Replacements in an antibody Fv against a YCII-related protein

The target is a YCII-related domain-containing protein from Actinoplanes.

Target sequence: MYLMISTYRAPLEQVDEARTAHLAFVDELQRAGVLVSAGRQDPPVGGILLLDVESEARAHELLADDPYVRQGLADYAATGWLPTRGVLADWKSPTA

Starting Fv, with heavy chain (HC) and light chain (LC) each numbered sequentially: VH: EVQLVESGGGLIQPGGSLRLSCAASGLTVSNYRMSWVRQAPGKGLEWVSVINLLGNTNYADSVKGRFTISRDNSKNTLYLQMNSLRAEDTAVYYCARLGFTDSSWGQGTLVTVSS VL: DIQMTQSPSSLSASVGDRVTITCQASQDVEILLNWYQQKPGKAPKLLIYDAKKLQTGVPSRFSGSGSGTDFTFTISSLQPEDIATYYCQQLKEPPLTFGQGTRLEIK

A model of the two together, with the target as the first chain:
Amino acid sequence: MYLMISTYRAPLEQVDEARTAHLAFVDELQRAGVLVSAGRQDPPVGGILLLDVESEARAHELLADDPYVRQGLADYAATGWLPTRGVLADWKSPTA
Amino acid sequence: EVQLVESGGGLIQPGGSLRLSCAASGLTVSNYRMSWVRQAPGKGLEWVSVINLLGNTNYADSVKGRFTISRDNSKNTLYLQMNSLRAEDTAVYYCARLGFTDSSWGQGTLVTVSS
Amino acid sequence: DIQMTQSPSSLSASVGDRVTITCQASQDVEILLNWYQQKPGKAPKLLIYDAKKLQTGVPSRFSGSGSGTDFTFTISSLQPEDIATYYCQQLKEPPLTFGQGTRLEIK
């Protein structure tokens, strides 16, 4: 799994103007079965997407089409993660 | 520069089959939601099919069960397999990336279904 | 499926006129609505995304407004090069349906 942490590159008000399109993009990732979880950071300096994909490179490729990335409003950093405890340790892709 | 180049259009009889190809450059087809959109002569745009990042597909009701969208990532190419063709399938077929904030379109390829 | 209905289906106007085209969705699409221009023999070109945002290189005489189910596309001062057919498209969910189009002509 890849923990994709975004950092906003614009004021929150400007980021929020693209949020509807961003959330529609996240819904597509969910329908495709690659999204384990998503949320906004608290405080709201970025977002977090947990993706079930085979590599860090693939995670970045999928997120290149994020409206936040397309409009220069956010950048993603990736951290690989193997859940060993908690509710996500038993997570299975909805499309698998 | 993104280029999408459709090919494989032509004249076919009703009940026939045809495969359209869309060769992409400047864009990796596996990274995007890719669509086919058609336009009958003198008519509006009709969305036909989509393949998403993981290869999941969706179709307009008018083509379900007859058309199949696919891609070959090694050739960076999108396909539309059209079976059981009907006169109402006569159209220019566009390959497109229909993004939330931008779009890329090919020039289209004409499919004519006529006896 | 979400149906998109444009009005009017055709329109004649003079150079310099304000032109207004409407698009109605059968379900709430929020702001996930794009406007395209298509000139004869050419592929469509994206003008407006997210209901109101101009794509790079699109002249400021083009604008869009609305949210939910009712959307408006406006040309503030019609130019000769604006002769085309205009389409709305929803991007809320597949099938990513288009309106039936509005053919715009110069009187």
């Amino acid at each position: 799994m890849y923990l994709m942490i975004s950092t906003y590159r614009a004021p929150l008000e400007q980021v929020d103007e693209a949020r509807t399109a961003h959330l529609a993009f996240v819904d597509e990732l969910q329908r495709a079965g690659v999204l384990v979880s998503a949320g906004r950071q608290d405080p709201p300096v970025g977002g977090i997407l947990l993706l079930d994909v085979e590599s860090e490179a693939r995670a970045h490729e999928l997120l290149a089409d994020d409206p936040y990335v397309r409009q220069g409003l956010a950048d993603y950093a990736a951290t690989g993660w193997l859940p060993t405890r908690g509710v996500l340790a038993d997570w299975k892709s909805p499309t698998a | 520069e993104v280029q999408l180049v459709e090919s494989g259009g032509g004249l076919i009889q009703p009940g026939g089959s045809l495969r359209l190809s869309c060769a992409a450059s400047g864009l990796t087809v596996s990274n995007y939601r890719m669509s086919w959109v058609r336009q009958a002569p003198g008519k509006g745009l009709e969305w036909v099919s989509v393949i998403n990042l993981l290869g999941n597909t969706n179709y307009a009701d008018s083509v379900k069960g007859r058309f199949t969208i696919s891609r070959d990532n090694s050739k960076n190419t999108l396909y539309l397999q059209m079976n059981s063709l009907r006169a109402e399938d006569t159209a220019v077929y566009y390959c497109a990336r229909l993004g939330f904030t931008d779009s890329s379109w090919g020039q289209g390829t004409l499919v004519t279904v006529s006896s | 499926d979400i149906q998109m209905t444009q009005s009017p289906s055709s329109l004649s106007a003079s150079v310099g006129d304000r032109v207004t085209i409407t698009c109605q969705a059968s379900q709430d699409v929020e702001i996930l609505l794009n406007w395209y221009q298509q000139k004869p023999g050419k592929a469509p070109k994206l003008l407006i995304y997210d209901a109101k945002k101009l794509q790079t290189g699109v002249p400021s005489r083009f604008s869009g407004s609305g949210s939910g189910t009712d959307f408006t596309f406006t040309i503030s001062s019609l130019q000769p090069e604006d002769i085309a057919t205009y389409y709305c498209q929803q991007l809320k969910e597949p099938p990513l349906t288009f309106g039936q189009g509005t053919r715009l002509e110069i009187k």

All structures and outcomes here are computed predictions, and none has been tested experimentally.

The first candidate is HC Leu54Gln, and its predicted effect is negative. In the starting design, this CDR-H2 leucine rests against the target's Ala32 and Val34. With glutamine there is no reliable pose to inspect, but a long polar side chain may be a poor match for that small nonpolar patch.

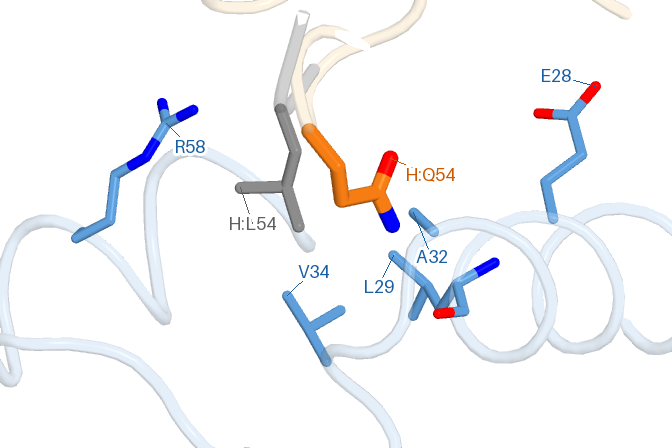
HC Leu54Gln overlaid on the earlier pose near target Ala32 and Val34, with the old side chain gray, the new one orange and target residues blue. Only one of the repeated predictions is pictured each time, with dashes for its possible hydrogen bonds; the description keeps to bonds found in a majority of the models.

HC Phe100Ala/LC Lys53Ser comes out strongly negative. The CDR-H3 phenylalanine lies against target Ala24, Phe25, Glu28 and Pro67, while the CDR-L2 lysine hydrogen bonds to the backbone of target Glu17. After both are shortened, the Fv cannot be placed confidently. Losing either the ring's surface or the lysine's reach could be responsible.

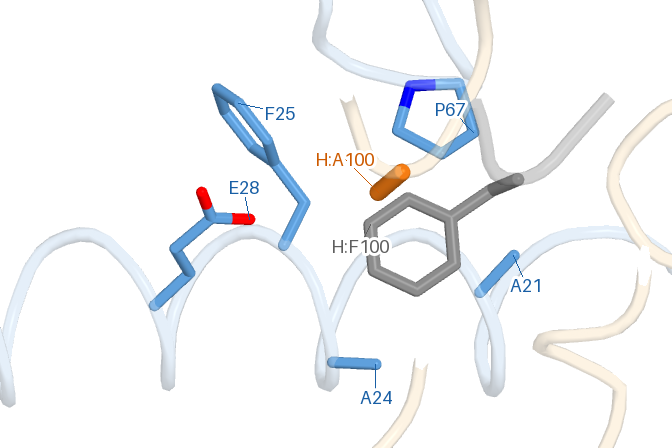
HC Phe100Ala with target Ala24, Phe25, Glu28 and Pro67.

With LC Ile31Tyr, the predicted effect is neutral. Tyrosine leans on target Thr20 just as isoleucine does, so the larger ring finds no new partner. Elsewhere, HC Thr101 loses contact with target Gln71. The starting sequence remains the working design.

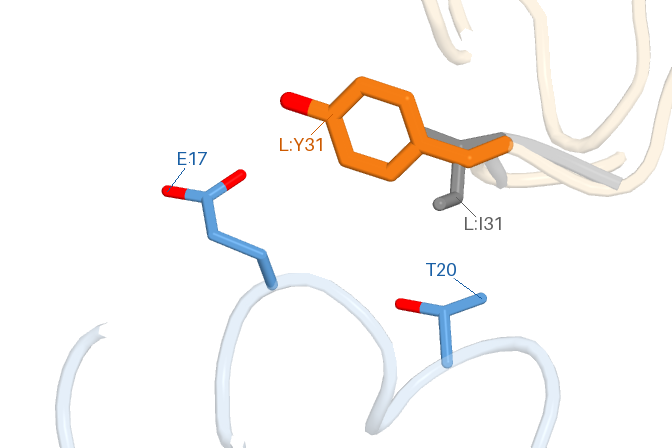
LC Ile31Tyr with target Glu17 and Thr20.

For HC Phe100Ile/LC Asp50Ser, the prediction is strongly negative. The original aspartate only grazes target Glu17, Ala21 and Gln71, whereas the phenylalanine is well seated. A branched isoleucine may be unable to stand in for a flat ring, although the pose is uncertain and the serine could also contribute.

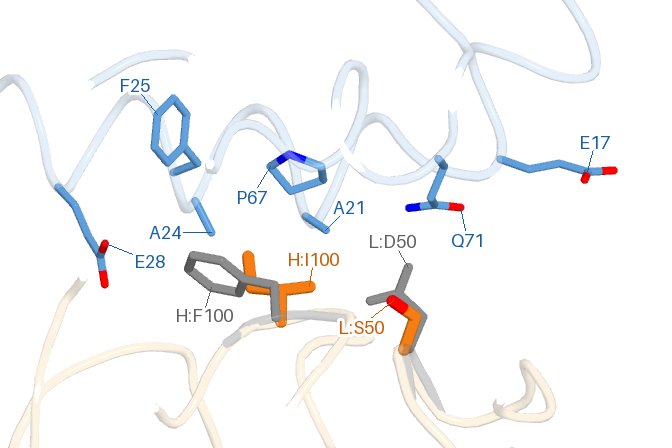
HC Phe100Ile/LC Asp50Ser overlaid on the earlier pose, with target Glu17, Ala21, Ala24, Phe25, Pro67 and Gln71.

HC Asn31Asp/LC Ile31Asp has a negative predicted effect. On the HC, asparagine hydrogen bonds to target Arg58 and sits against target Glu61. Aspartate makes a salt bridge with the arginine, but also brings a like charge up to the glutamate. On the LC, the new aspartate keeps only a faint contact with target Thr20.

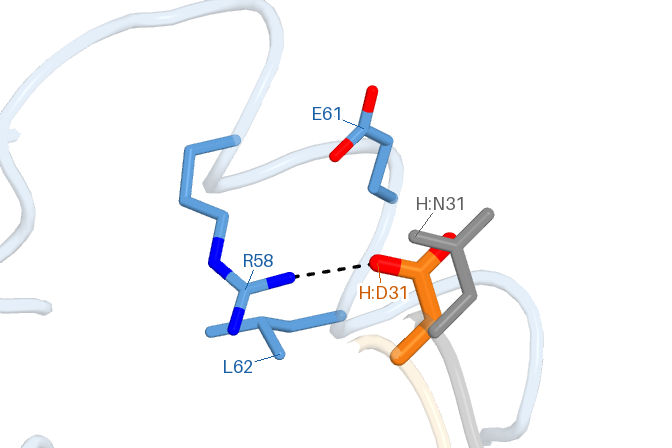
HC Asn31Asp with target Arg58, Glu61 and Leu62.

Taken alone, HC Asn31Asp is negative too. Here the aspartate stays against target Glu61 and has no bond to target Arg58. Since the result is unfavorable with or without the salt bridge, repulsion from the glutamate is a plausible common cause.

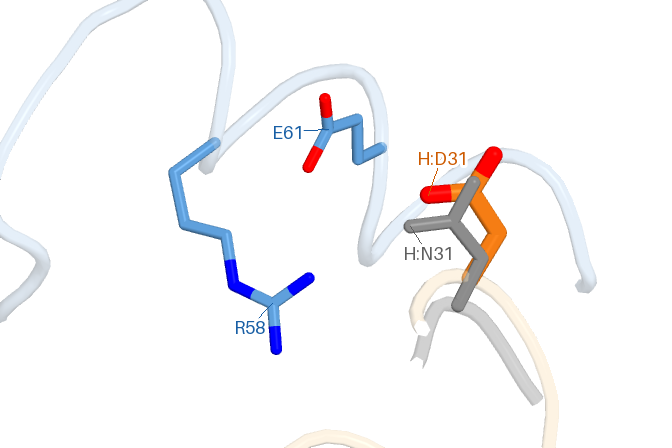
HC Asn31Asp with target Arg58 and Glu61.

The predicted effect of HC Thr101Leu/LC Leu32Met is strongly negative. In the working design, the threonine touches target Gln71 and the leucine covers target Thr20, Ala21 and Ala24. Both replacements are longer and might disturb a close fit, but this candidate yields no dependable pose and cannot separate them.

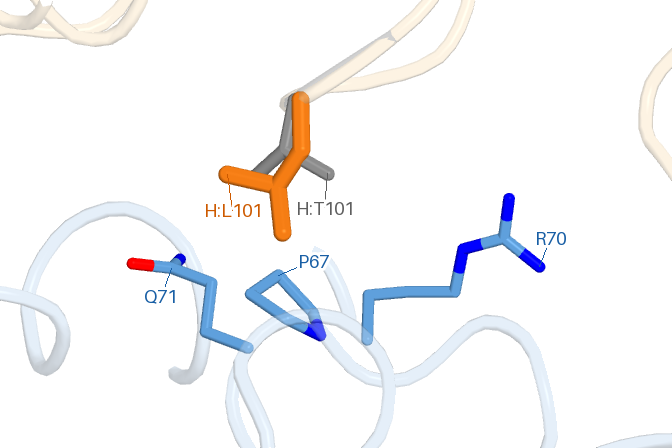
HC Thr101Leu overlaid on the earlier pose, with target Pro67, Arg70 and Gln71.

Next is HC Tyr32His/Asn52Asp, for which the predicted effect is positive. Tyrosine simply rests on target Asp65, while histidine hydrogen bonds to it, a natural role for a ring that can donate to a carboxylate. At HC position 52, a glancing contact with target Ala32 becomes closer packing. Either change could account for the gain, and both enter the working design.

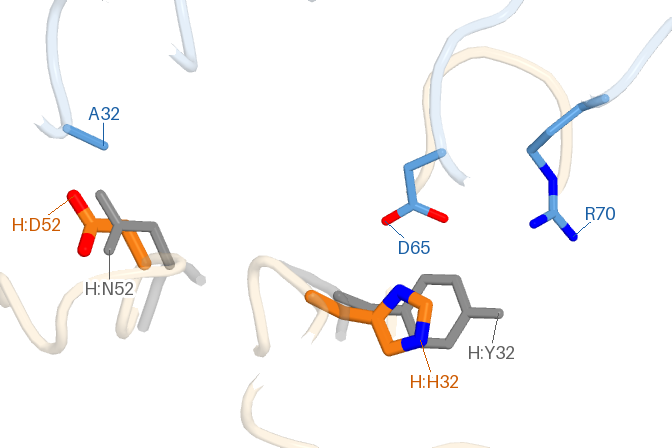
HC Tyr32His/Asn52Asp with target Ala32, Asp65 and Arg70.

On that background, HC Asn31His/His32Lys makes essentially no predicted difference. His31 keeps the hydrogen bond to target Arg58 and packs against that residue and Leu62 instead of Glu61. Lys32 turns the bond to target Asp65 into a salt bridge. HC Leu53 also gains contact with target Glu28 and Leu29, and LC Pro94 with target Arg31, but HC Ser30 loses its backbone hydrogen bond to target Arg58. The gains and losses may cancel, and the pair is not kept.

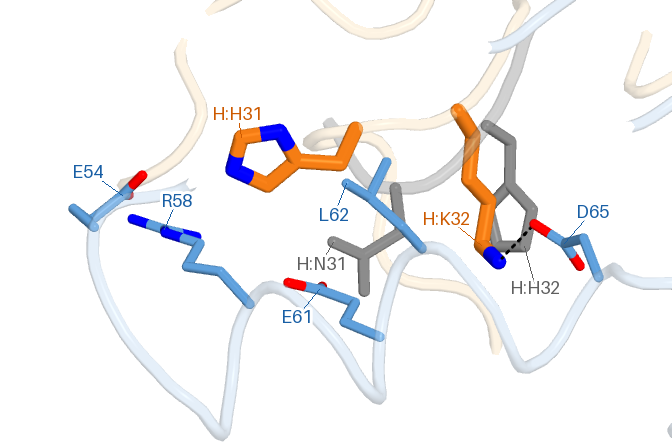
HC Asn31His/His32Lys with target Arg58, Glu61, Leu62 and Asp65.

HC Arg33Lys/Arg97Pro gives a strongly negative prediction. These arginines form salt bridges with target Glu28 and Asp65, respectively. Lysine retains the charge but has less reach, while proline removes it and constrains the backbone at the base of CDR-H3. With no trustworthy pose, neither replacement can be singled out.

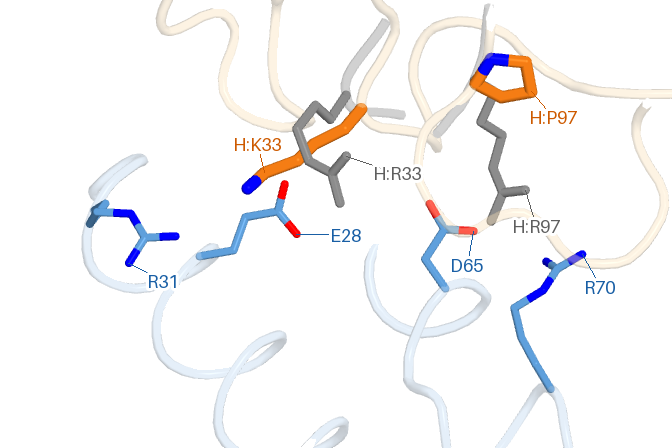
HC Arg33Lys/Arg97Pro overlaid on the earlier pose, with target Glu28, Arg31, Asp65 and Arg70.

The prediction for HC Phe100Tyr is neutral. The ring stays on target Ala24, Phe25 and Pro67, and the tyrosine adds hydrogen bonds to target Glu28 and the Ala24 backbone. Meanwhile, HC Leu54 slips off target Gly33, HC Thr101 leaves target Pro67, and HC Arg71 approaches the like-charged target Arg58. The site seems to accept either aromatic ring, and phenylalanine stays.

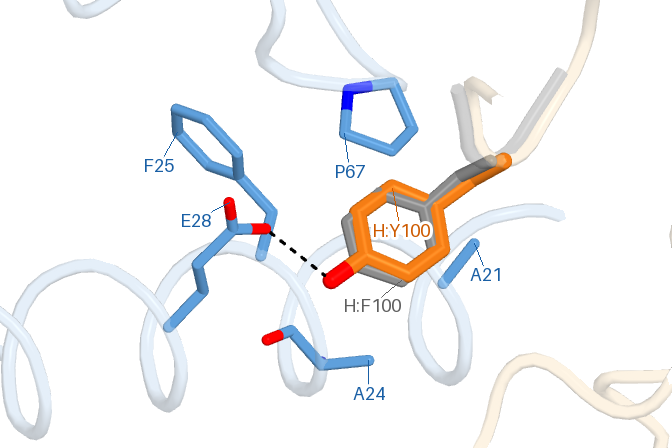
HC Phe100Tyr with target Ala24, Phe25, Glu28 and Pro67.

By itself, LC Leu32Met has a strongly negative predicted effect. Leucine fits against target Thr20, Ala21 and Ala24, and with methionine the modelled placement becomes unreliable. This helical surface may need a compact, branched shape as well as hydrophobicity. The methionine could therefore explain the earlier result with HC Thr101Leu, leaving that replacement's own effect unknown.

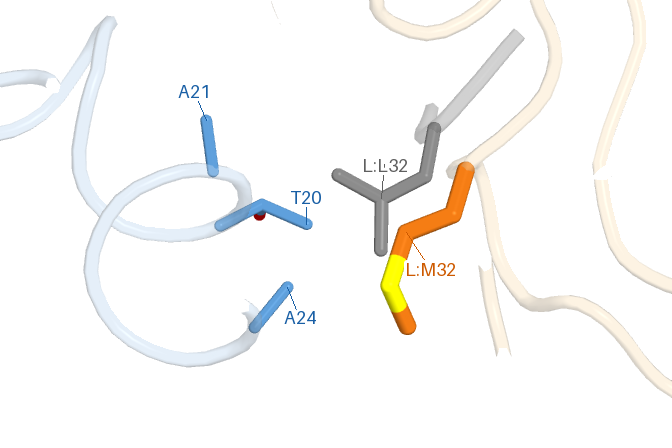
LC Leu32Met with target Thr20, Ala21 and Ala24.

HC Leu54Thr is predicted to have a positive effect. Leucine spreads over target Ala32, Gly33 and Val34, whereas threonine packs only on Ala32 and hydrogen bonds to its backbone. The gain comes despite HC Arg71 moving near target Arg58. Given the glutamine result, polarity alone seems insufficient, and a short side chain may be what positions the donor well. Thr54 joins the working design.

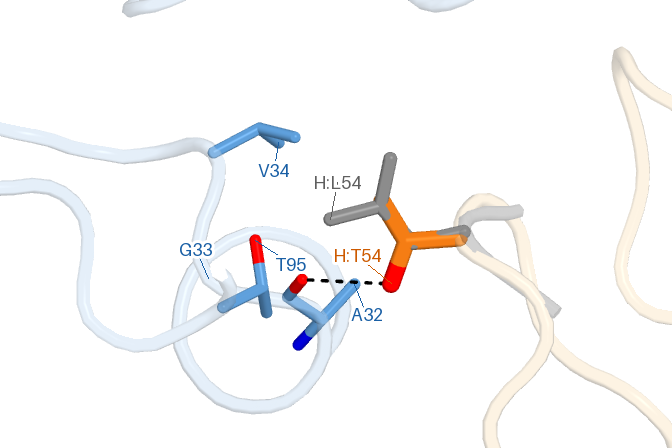
HC Leu54Thr with target Ala32, Gly33 and Val34.

With HC Arg97Tyr, the predicted effect is negative. Arginine forms a salt bridge with target Asp65, though it also lies close to target Arg70. Tyrosine packs on the aspartate and hydrogen bonds to it, and the like-charge encounters at target Arg70 and Arg58 both disappear. The salt bridge appears to be worth more than that relief, so arginine is retained.

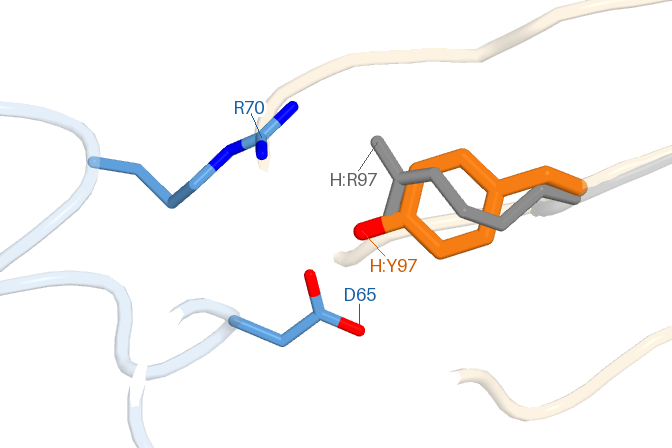
HC Arg97Tyr with target Asp65 and Arg70.

HC Thr101Lys/LC Lys53Leu is strongly negative in the prediction. The threonine sits against target Pro67 and Gln71, and the original LC lysine packs on target Glu17 and bonds to its backbone. Leucine cannot make that side-chain hydrogen bond, and the new HC lysine might be repelled by target Arg70. Both ideas are tentative because no convincing pose emerges.

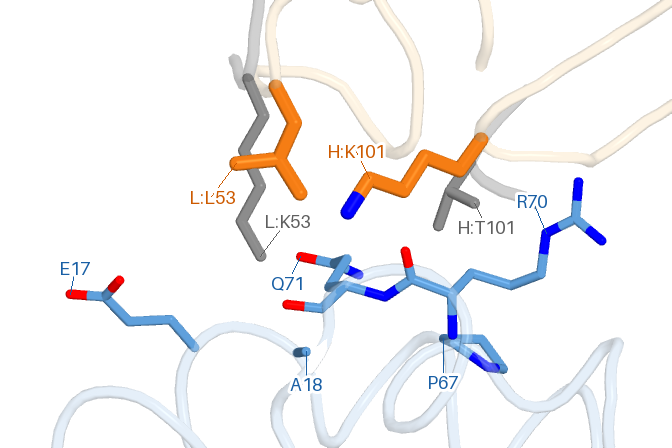
HC Thr101Lys/LC Lys53Leu overlaid on the earlier pose, with target Glu17, Pro67, Arg70 and Gln71.

For HC Leu53Ile, the predicted effect is positive. Isoleucine preserves the backbone hydrogen bond to target Arg58 and the packing on target Leu62, and it also reaches target Ala32. Branching closer to the backbone may suit this nonpolar patch. Elsewhere, HC Phe100 regains contact with target Glu28, HC Arg71 moves away from target Arg58, and HC Asn31 leaves target Glu61. The replacement is kept.

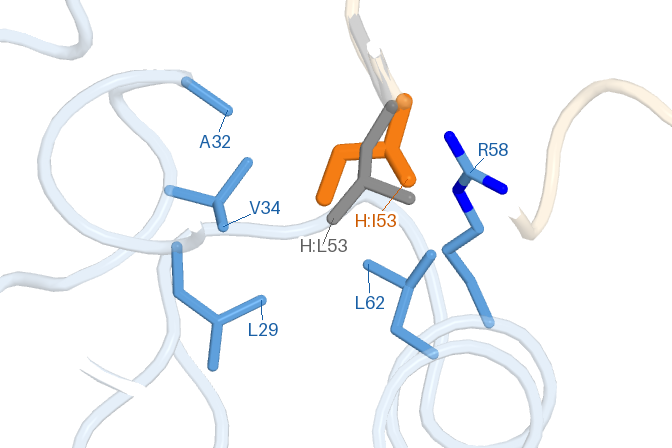
HC Leu53Ile with target Ala32, Arg58 and Leu62.

The best design overall is thus HC Tyr32His/Asn52Asp/Leu53Ile/Leu54Thr with an unchanged LC. Its predicted improvement over the start is large, and its interface is modelled with confidence.

Final sequence: VH: EVQLVESGGGLIQPGGSLRLSCAASGLTVSNHRMSWVRQAPGKGLEWVSVIDITGNTNYADSVKGRFTISRDNSKNTLYLQMNSLRAEDTAVYYCARLGFTDSSWGQGTLVTVSS VL: DIQMTQSPSSLSASVGDRVTITCQASQDVEILLNWYQQKPGKAPKLLIYDAKKLQTGVPSRFSGSGSGTDFTFTISSLQPEDIATYYCQQLKEPPLTFGQGTRLEIK

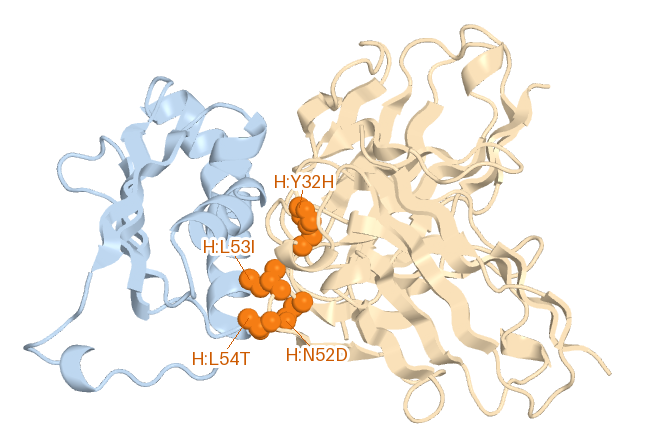
The final complex, with the target pale blue, the Fv pale orange and side chains that differ from the start as orange spheres.

For this target, the predictions favor an aromatic ring at HC 100 against target Ala24, Phe25 and Pro67, with leucine at LC 32 on the neighboring surface around target Thr20 and Ala21. Near target Ala32, they favor compact, branched side chains: isoleucine at HC 53 for packing and threonine at HC 54 to bond with the target backbone.

On the polar side, the favored arrangement pairs HC Arg33 with target Glu28, and HC Arg97 plus a donor at HC 32 with target Asp65, though His32 was only introduced alongside Asp52. HC Asp102 pairs with target Arg70, and LC Lys53 bonds to target Gln71 and the Glu17 backbone. Target Arg58 takes hydrogen bonds from an uncharged side chain at HC 31 and from the backbone at HC 30 and 53.

The predictions argue against aspartate at HC 31, glutamine at HC 54, tyrosine at HC 97 and methionine at LC 32. Removing the HC 100 ring or replacing HC Arg33, HC Thr101 or LC Lys53 also looks risky, although that evidence comes only from paired replacements.